# Editing an antibody Fv against a zinc-ribbon domain-containing protein

The target, a zinc-ribbon domain-containing protein from a Bacteroidota bacterium: MFFIFGWNHTKITEYGAVQEEKCQNCHNTDIWQLKKISRYFTLFFIPVFPHDSENLYHCPICNYGLKLEHEEFEDYKAIAEVNTNCLDKKITEEERSNRLDEIHRKMQQRNESRNSKNRQDSKKWETLAAEKSDAELQTILAQKSEQYNPAFIIAAKTELDKRKS

The starting antibody Fv: VH: EVQLVESGGGLVQPGGSLRLSCAASGFPIYYHRIHWVRQAPGKGLEWVASIDESHDDTSYADSVKGRFTISADTSKNTAYLQMNSLRAEDTAVYYCAREQNYLTERGLTYAIGYWGQGTLVTVSS VL: DIQMTQSPSSLSASVGDRVTITCRASQSIGYNVAWYQQKPGSAPSLLIYSTDSLRSGVPSRFSGSRSGTDFTLTISSLQPEDFATYYCQQLYSGSIATFGQGTKVEIK

Folding the sequences together gives this model.
Amino acid sequence: MFFIFGWNHTKITEYGAVQEEKCQNCHNTDIWQLKKISRYFTLFFIPVFPHDSENLYHCPICNYGLKLEHEEFEDYKAIAEVNTNCLDKKITEEERSNRLDEIHRKMQQRNESRNSKNRQDSKKWETLAAEKSDAELQTILAQKSEQYNPAFIIAAKTELDKRKS
Amino acid sequence: EVQLVESGGGLVQPGGSLRLSCAASGFPIYYHRIHWVRQAPGKGLEWVASIDESHDDTSYADSVKGRFTISADTSKNTAYLQMNSLRAEDTAVYYCAREQNYLTERGLTYAIGYWGQGTLVTVSS
Amino acid sequence: DIQMTQSPSSLSASVGDRVTITCRASQSIGYNVAWYQQKPGSAPSLLIYSTDSLRSGVPSRFSGSRSGTDFTLTISSLQPEDFATYYCQQLYSGSIATFGQGTKVEIK
């Protein structure tokens, strides 16, 4: 029995319009679009499973685009869904505005939580560095730097510099 | 609900400085263009400046370039208008306003959908 | 810069009258015009965006139209609450806005 298989069957899912951007490539300003490009392994020309996908946020004019990470892609997908519903007249412009404000509020809350955690993590390393003597910090930086978290090494350098002033 | 509250108006002498604040609630200002629009007593609306933080974009009317600076602090959800070298003709009610986009079959279009109640700036000896 | 020349500067009208206000752009701006109503002591409020699209909650007696660079706001049957000042505004470039000089609609 002869098996026929393929690796590069491509499916494009278009999610619609997100927001206006000025394109770095063509310098035009237009409403950027969201799509997912999925590549499938095929058996007898039938797509079996996706083995690769890209979440693309792109200029509608020249197709220059940005690959999005999962979290940002889900946010833009929600925006595109709201916009599509408004264009299809399933919701009003007022409802579109309210839903977009909600999505943006959640995005900002997530960003604020991330920034707060980063400051808390940074303070943790600063505290640990401040507990060490000059000699300990100098030994770590000169001879053992690869044994420590890079964020701690930055905090250790900063602490020694602070102590010199 | 979307709300904009201006503050910082008052009486100031010519050549002086004043900073206006626009506290926004119900939406994050990072994602919306914020405008300052002023209205001298008995006169029409005059656009002053705008800021779009998400695109790092600011613009100014010619009448205020070099004297006024618009800025925003997204952590406080507040926009600011720093007014320097004030003149008598800067006397006005200053409105903070949020731009609204509308997605139509003609494409994306804009209008100022939300306005604060304004704060009075008087520049007088 | 784009200039918006609005006319008339004032008009007197009676309840029930048809009122027409015109705004001319100094260059082509497509359909990128908004209209605002302002009552004394209050901030402006948006009536119409994209030349002829009514904002939610705006009465159907308000309408907008375009002929080339000439834009028109029409009130088909003036009501007591419509005595106010009206402004056109261009938003062709998303970063810069320009208002017309305003039209005060007064009771005859």
């Amino acid at each position: 029995m002869f098996f026929i298989f393929g690796w590069n069957h491509t499916k494009i899912t278009e999610y619609g319009a997100v927001q206006e951007e000025k394109c770095q490539n063509c310098h035009n300003t237009d409403i950027w679009q969201l799509k997912k490009i999925s590549r499938y392994f095929t058996l007898f020309f039938i797509p079996v499973f996706p083995h690769d996908s890209e979440n693309l946020y792109h200029c509608p004019i020249c197709n220059y685009g940005l690959k999005l990470e999962h979290e940002e892609f889900e946010d833009y997908k929600a925006i595109a869904e709201v916009n599509t519903n408004c264009l299809d007249k399933k919701i009003t412009e007022e409802e579109r505005s309210n839903r977009l404000d909600e999505i943006h509020r959640k995005m900002q809350q997530r960003n604020e939580s991330r920034n707060s955690k980063n400051r808390q993590d940074s303070k943790k390393w600063e505290t640990l560095a401040a507990e060490k003597s000059d000699a300990e910090l100098q030994t770590i930086l000169a001879q053992k730097s690869e044994q420590y978290n890079p964020a701690f090494i930055i905090a250790a350098k900063t602490e020694l510099d602070k102590r010199k002033s | 609900e979307v709300q904009l509250v201006e503050s910082g108006g008052g009486l100031v002498q010519p050549g002086g400085s004043l900073r206006l604040s626009c506290a926004a609630s119900g939406f994050p200002i990072y994602y919306h263009r914020i405008h300052w629009v002023r209205q001298a007593p008995g006169k029409g609306l005059e656009w002053v400046a705008s800021i779009d933080e998400s695109h790092d974009d600011t613009s100014y009317a010619d009448s205020v370039k070099g004297r006024f600076t618009i800025s925003a602090d997204t952590s406080k959800n507040t926009a600011y208008l720093q007014m320097n070298s004030l003149r008598a003709e800067d006397t006005a009610v200053y409105y903070c306003a949020r731009e609204q986009n509308y997605l139509t079959e003609r494409g994306l279009t804009y209008a100022i959908g939300y306005w604060g109640q304004g704060t009075l700036v008087t520049v007088s000896s | 810069d784009i200039q918006m020349t609005q006319s008339p500067s004032s008009l007197s009208a009676s309840v029930g009258d048809r009122v027409t206000i015109t705004c001319r752009a100094s260059q082509s701006i497509g359909y990128n015009v908004a209209w605002y109503q302002q009552k004394p002591g209050s901030a402006p409020s948006l009536l119409i965006y994209s030349t002829d699209s009514l904002r939610s909650g705006v009465p159907s007696r308000f309408s907008g139209s375009r002929s080339g660079t000439d834009f028109t706001l029409t009130i088909s049957s003036l009501q007591p609450e419509d005595f106010a000042t009206y402004y056109c505004q261009q938003l062709y470039s998303g970063s810069i806005a320009t208002f017309g000089q305003g039209t005060k609609v007064e009771i005859k």

The site combines a helical surface, including target Asn83, Leu87 and the stretch from Glu93 to Gln108, with neighbouring strands that carry target Gln19, Glu20, Glu21 and Ile31. Numbering is sequential along each chain. All structures and effects on binding here are computed, not measured. Each candidate is made from, and compared with, the best design so far, which we call the working design.

## 1. Heavy-chain G26L

Following G26L, the Fv is predicted to bind about as strongly as before. Heavy-chain Gly26, in CDR-H1, hydrogen-bonds to target Arg105 through its backbone. Leucine keeps that bond and adds no contact, so the side chain seems to matter little. The working design keeps glycine.

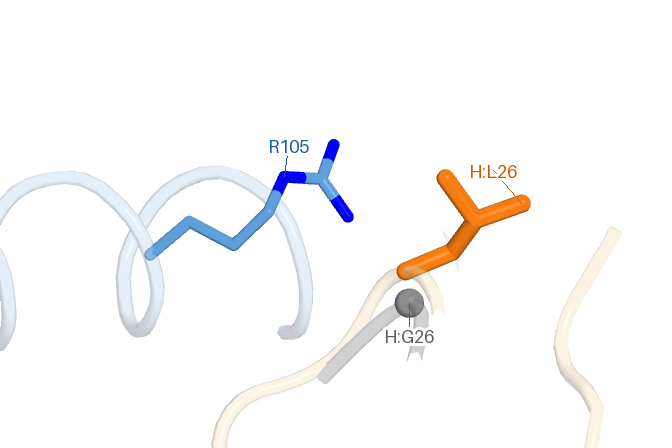
Heavy-chain G26L beside target Arg105, with the old side chain gray, the new one orange and target residues blue, as in all the close-ups. Only one of the repeated predictions is pictured each time, with dashes for its possible hydrogen bonds; the description keeps to bonds found in a majority of the models.

## 2. Heavy-chain L103S

Set against the working design, the L103S candidate is predicted to bind more weakly. Heavy-chain Leu103, in CDR-H3, rests against target Asn83 and Leu87 while its backbone hydrogen-bonds to Glu93. The serine candidate has no reliable pose to inspect, but a small polar side chain probably cannot replace leucine's hydrophobic packing. Leucine stays.

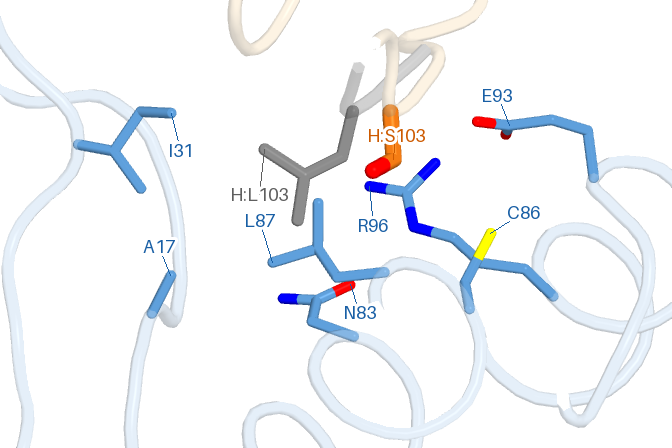
Heavy-chain L103S, laid onto the earlier design's pose, with target Asn83, Leu87 and Glu93.

## 3. Heavy-chain N101Y

Adding N101Y should make binding much weaker. Heavy-chain Asn101, in CDR-H3, hydrogen-bonds to target Arg96 through both backbone and side chain. With tyrosine, the Fv cannot be placed with confidence. A bulky ring plausibly fails to reproduce the short reach and geometry of the amide, and the edit is dropped.

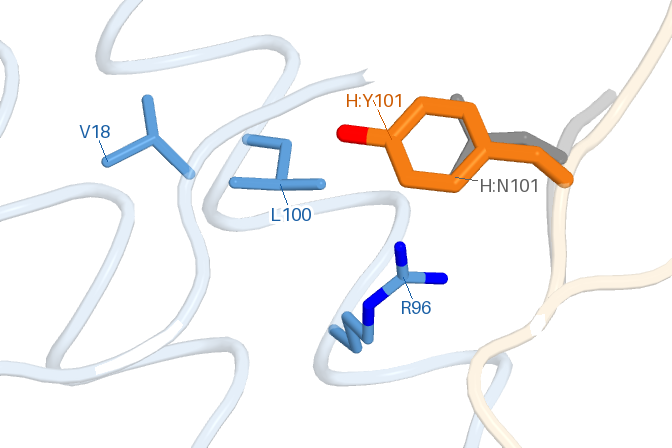
Heavy-chain N101Y with target Val18, Arg96 and Leu100.

## 4. Heavy-chain P28T and Y31A, light-chain Y49R

For predicted binding, P28T, Y31A and Y49R together are strongly detrimental. In CDR-H1, heavy-chain Pro28 lies against target His104, Arg105 and Gln108, and heavy-chain Tyr31 covers target His104 and Met107. Light-chain Tyr49, in the framework, only grazes target Glu93.

The candidate's pose is uncertain. Losing an aromatic ring from the helix surface could be costly, but these edits cannot be separated, and none is kept.

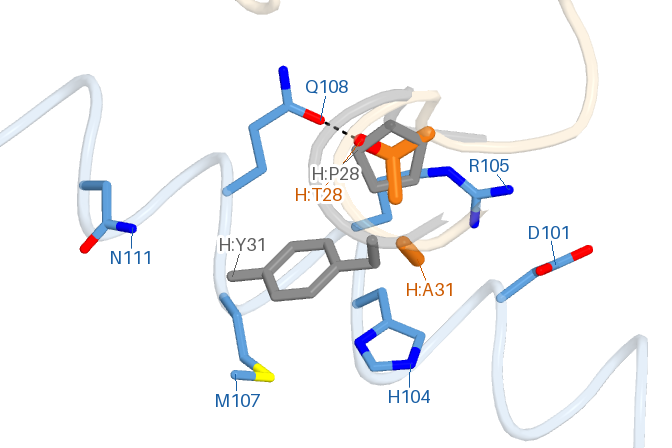
Heavy-chain P28T and Y31A with target His104, Arg105, Met107 and Gln108.

## 5. Heavy-chain Q100S

With Q100S, modelled binding is about as strong as before. Heavy-chain Gln100, in CDR-H3, hydrogen-bonds to target Ser97, whereas the shorter serine makes no lasting contact. That bond appears dispensable, perhaps because water can satisfy these polar groups equally well. The working design is unchanged.

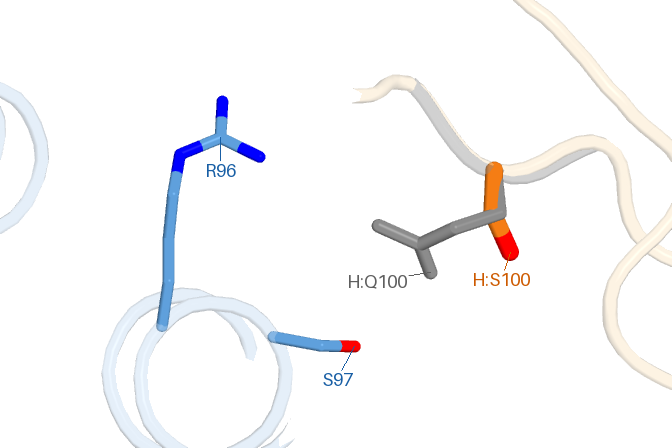
Heavy-chain Q100S with target Arg96 and Ser97.

## 6. Heavy-chain R98Y

Between the R98Y candidate and the working design, the candidate is predicted to be by far the weaker binder. Heavy-chain Arg98, at the base of CDR-H3, forms a salt bridge with target Asp101 and a hydrogen bond with Ser97. Tyrosine yields no dependable pose. Its hydroxyl can hydrogen-bond but offers the aspartate no positive charge, which is the likely problem. Arginine stays.

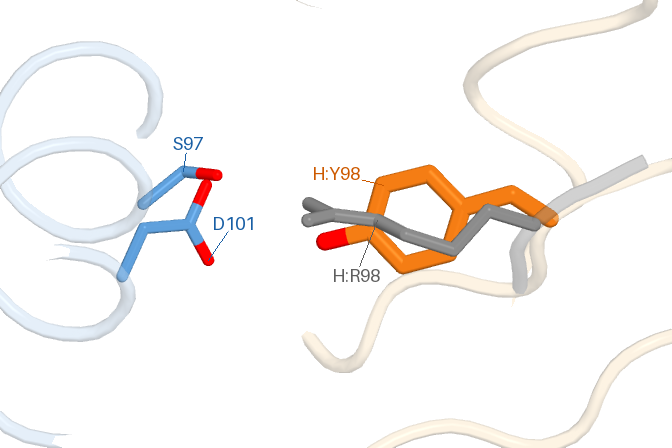
Heavy-chain R98Y, laid onto the earlier design's pose, with target Ser97 and Asp101.

## 7. Heavy-chain L103G

Introducing L103G is expected to weaken binding sharply, and the Fv again has no well-defined placement. Glycine leaves no side chain to meet target Asn83 and Leu87, and may loosen the backbone that bonds to target Glu93. Together with the milder loss for serine, this suggests that the position needs nonpolar bulk. We keep leucine.

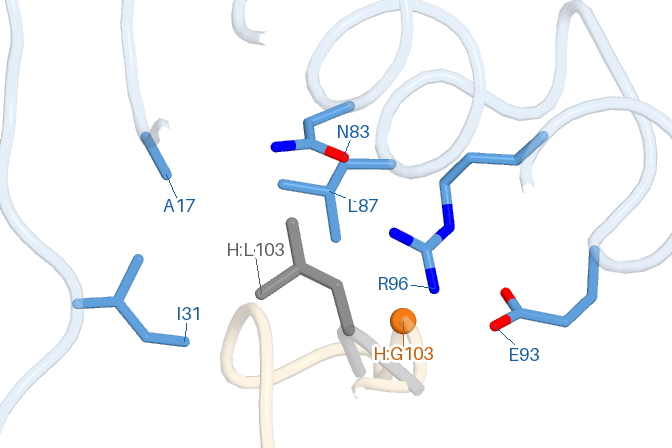
Heavy-chain L103G with target Asn83, Leu87, Glu93 and Arg96.

## 8. Heavy-chain S54R, E105Y and L108Y

The combination of S54R, E105Y and L108Y is predicted to benefit binding. Heavy-chain Ser54, in CDR-H2, has no steady partner. Arginine reaches the target's strand, lying along Gln19, hydrogen-bonding to the Glu20 backbone and forming a salt bridge with Glu21. Neighbouring heavy-chain His55 loses its own hydrogen bond to that glutamate.

In CDR-H3, heavy-chain Leu108 sits against target Glu20 and Ile31. Tyrosine keeps Ile31, trades Glu20 for Ala17 and hydrogen-bonds to target Asn83. Heavy-chain position 105 makes no regular target contact as either glutamate or tyrosine.

A long cation suits this acidic strand, and a ring with a hydroxyl suits the mixed surface beside it, but no edit can be credited alone. All three enter the working design.

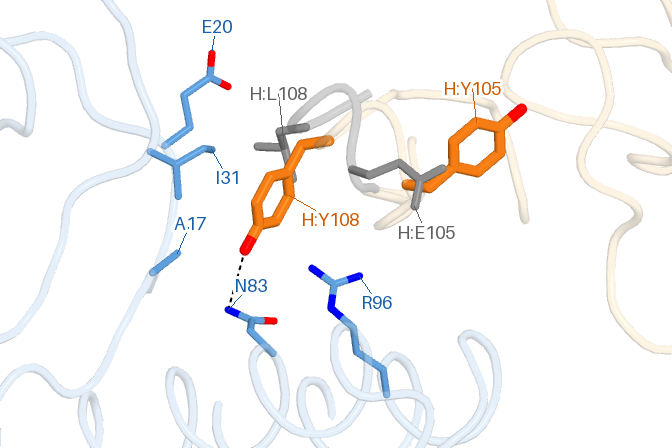
Heavy-chain L108Y and E105Y with target Ala17, Glu20, Ile31 and Asn83.

## 9. Heavy-chain E99L

Following E99L, the Fv is predicted to bind more strongly. Neither glutamate nor leucine at this CDR-H3 position has a steady target contact, although the hydrogen bond from heavy-chain His55 to target Glu21 returns. Direct contacts do not explain the gain. Leucine may support the loop better, or it may help to remove a negative charge near a site rich in acids. The edit is carried forward.

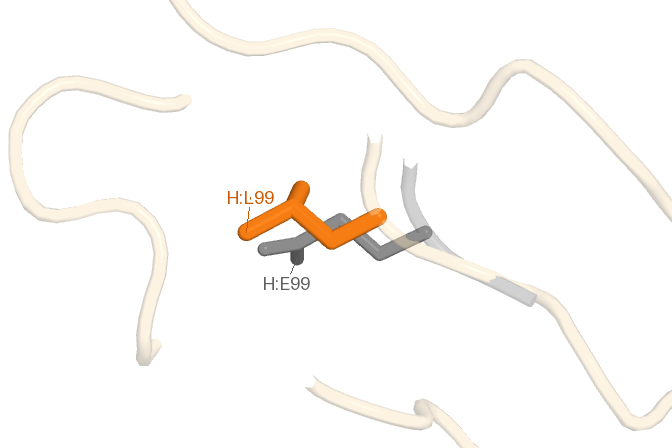
Heavy-chain E99L, with no target residue close enough to be drawn.

## 10. Heavy-chain P28A

The P28A candidate and the working design are predicted to bind about equally. Heavy-chain Pro28 touches target His104, Arg105 and Gln108, while alanine retains only Gln108. The proline's extra packing thus seems to contribute little. With nothing gained, proline stays.

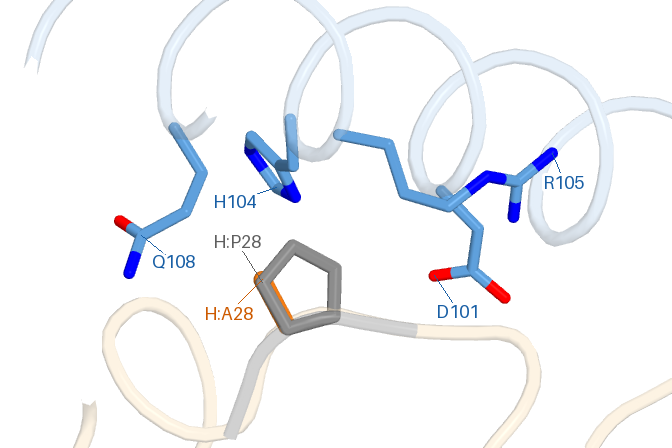
Heavy-chain P28A with target His104, Arg105 and Gln108.

## 11. Heavy-chain F27Y, Y31N and Y102F

Adding F27Y, Y31N and Y102F should make binding far weaker. Heavy-chain Phe27 lies against target Asp101, heavy-chain Tyr31 against target His104 and Met107, and heavy-chain Tyr102, in CDR-H3, against target Glu93. No trustworthy pose emerges for the candidate.

As in candidate 4, the Tyr31 ring is removed, which makes it a suspect. But the hydroxyl added at position 27 or removed at 102 could also be responsible. The set is discarded.

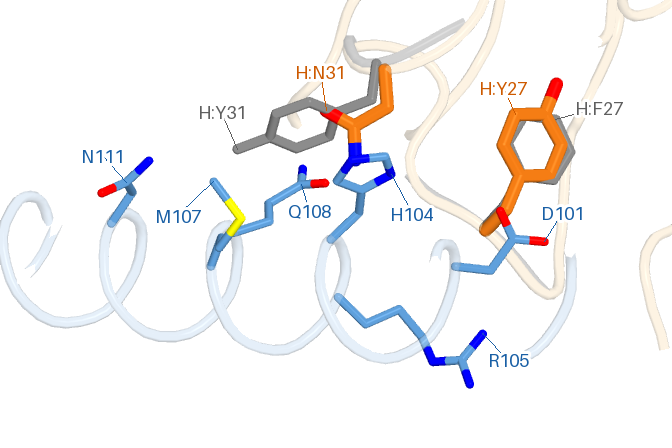
Heavy-chain Y31N and F27Y, laid onto the earlier design's pose, with target Asp101, His104 and Met107.

## 12. Heavy-chain Q100L, N101V and T104S

For predicted binding, Q100L, N101V and T104S are jointly detrimental. In CDR-H3, heavy-chain Leu100 merely brushes target Ser97, where glutamine makes a hydrogen bond. Heavy-chain Val101 preserves the backbone bond to target Arg96, and heavy-chain Ser104, like threonine, scarcely reaches target Leu87. The overall pose shifts.

Since Q100S gives up the Ser97 bond at no evident cost, that loss is an unlikely explanation by itself. Two nonpolar replacements may fit this polar patch poorly or reshape the loop. None of the edits is kept.

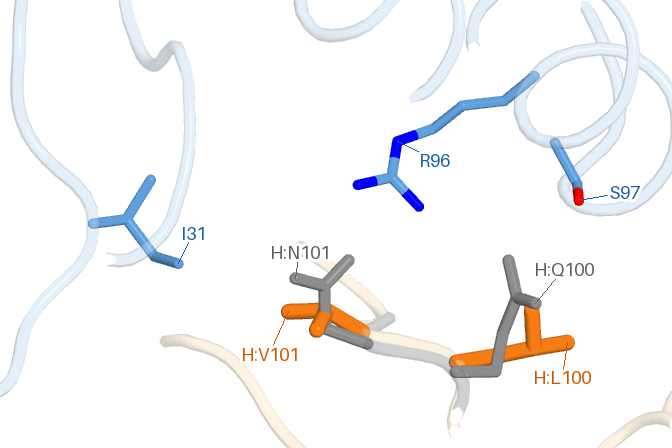
Heavy-chain N101V and Q100L with target Ile31, Arg96 and Ser97.

## 13. Heavy-chain H32R

With H32R, modelled binding becomes stronger. Heavy-chain His32, in CDR-H1, hydrogen-bonds to target Asp101, and arginine turns this into a salt bridge. Histidine is mostly uncharged at neutral pH, so the gain probably comes from placing a full positive charge by the carboxylate, which heavy-chain Arg98 also engages. This single edit joins the working design.

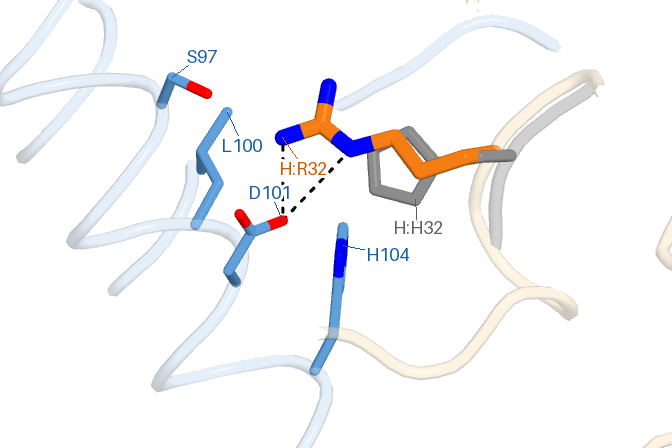
Heavy-chain H32R with target Ser97, Leu100, Asp101 and His104.

## 14. Heavy-chain P28N, Y102L and Y114G

Compared with the working design, the candidate carrying P28N, Y102L and Y114G is predicted to bind much more weakly. Heavy-chain Asn28 touches and hydrogen-bonds to target Gln108 but lacks proline's contacts with His104 and Arg105. Heavy-chain Leu102 still meets target Glu93, and heavy-chain Gly114, at the end of CDR-H3, loses tyrosine's glancing contact with target Ser97.

Elsewhere, the heavy-chain Gly26 backbone lets go of target Arg105, and the heavy-chain Asn101 side chain lets go of target Arg96. These losses at unedited positions suggest disturbed loops, though we cannot say which edit is responsible. The set is dropped.

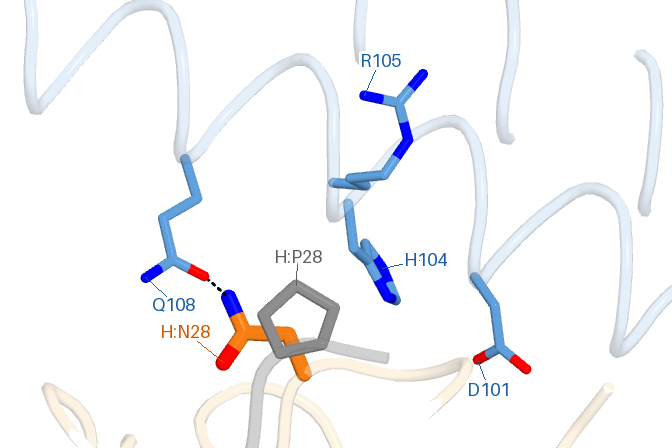
Heavy-chain P28N with target His104, Arg105 and Gln108.

## 15. Heavy-chain R98L

Introducing R98L is expected to weaken binding greatly. Leucine loses both the salt bridge to target Asp101 and the hydrogen bond to Ser97, and heavy-chain Pro28 comes away from target Gln108. Aromatic and aliphatic replacements have now both fared badly, pointing to arginine's charge and reach. Even with heavy-chain Arg32 present, Arg98 appears necessary, and it stays.

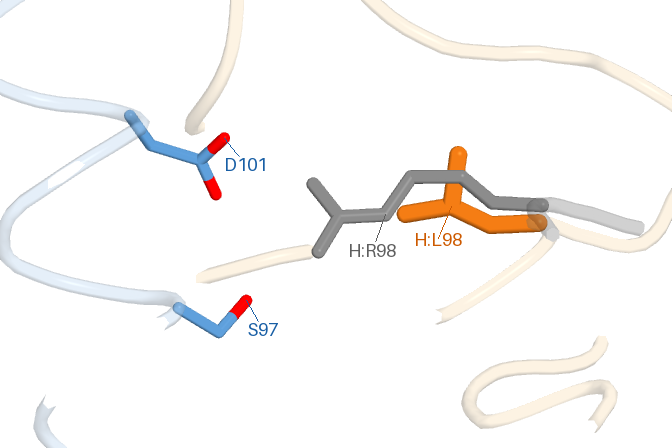
Heavy-chain R98L with target Ser97 and Asp101.

## 16. Heavy-chain G113A

For predicted binding, G113A is essentially neutral. Neither residue at this CDR-H3 position makes a sustained target contact, and the loop apparently accommodates the added methyl group. The working design keeps glycine.

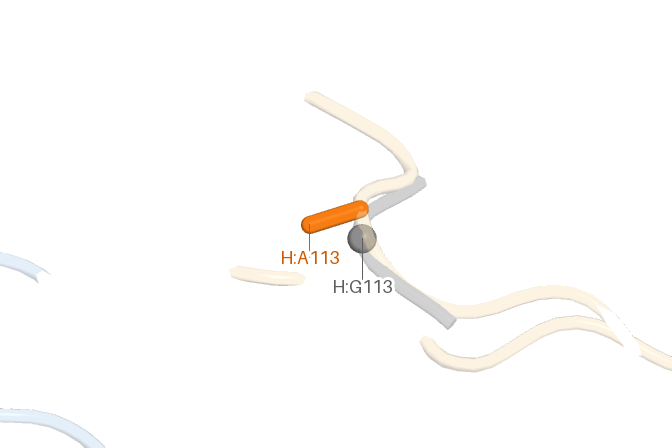
Heavy-chain G113A, with no target residue close enough to be drawn.

## The final design and what the target wants

The best design carries heavy-chain H32R, S54R, E99L, E105Y and L108Y, with the light chain unchanged. It is predicted to bind far better than the starting Fv, through a confidently modelled interface.

Its sequence: VH: EVQLVESGGGLVQPGGSLRLSCAASGFPIYYRRIHWVRQAPGKGLEWVASIDERHDDTSYADSVKGRFTISADTSKNTAYLQMNSLRAEDTAVYYCARLQNYLTYRGYTYAIGYWGQGTLVTVSS VL: DIQMTQSPSSLSASVGDRVTITCRASQSIGYNVAWYQQKPGSAPSLLIYSTDSLRSGVPSRFSGSRSGTDFTLTISSLQPEDFATYYCQQLYSGSIATFGQGTKVEIK

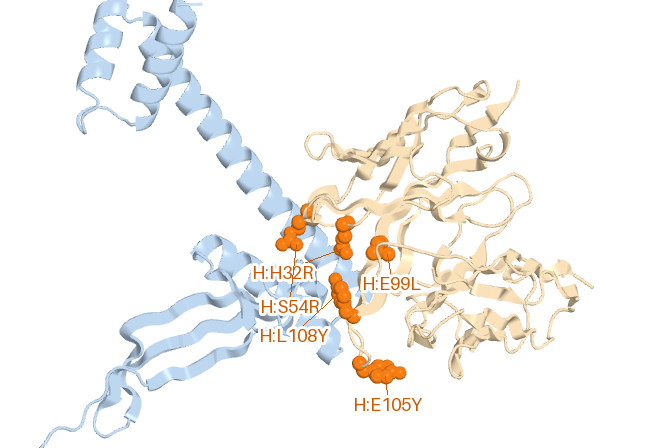
The whole final complex, with the target pale blue, the binder pale orange and side chains that differ from the start as orange spheres.

The predictions favor positive charge at target Asp101, supplied by heavy-chain Arg98 and Arg32, each supported by single edits. They also favor hydrophobic bulk at heavy-chain Leu103, against target Asn83 and Leu87, and a compact polar residue at heavy-chain Asn101, facing target Arg96. Leucine is preferred to glutamate at heavy-chain position 99, apparently for indirect reasons.

Along the target's strands, heavy-chain Arg54 and His55 engage Glu20 and Glu21, and heavy-chain Tyr110 engages Glu20. Heavy-chain Tyr108 ends up against target Glu20 and Ile31, without its earlier bond to Asn83. Cations, hydrogen-bond donors and rings seem suited here, though none is tested alone. Heavy-chain Tyr31 and Tyr102 also look worth keeping, on the evidence of combined edits only.

Heavy-chain positions 26, 28, 100 and 113 tolerate leucine, alanine, serine and alanine respectively, with no predicted gain. Above all, the predictions argue against neutralizing heavy-chain Arg98, shrinking Leu103 to serine or glycine, or putting a bulky ring in place of Asn101.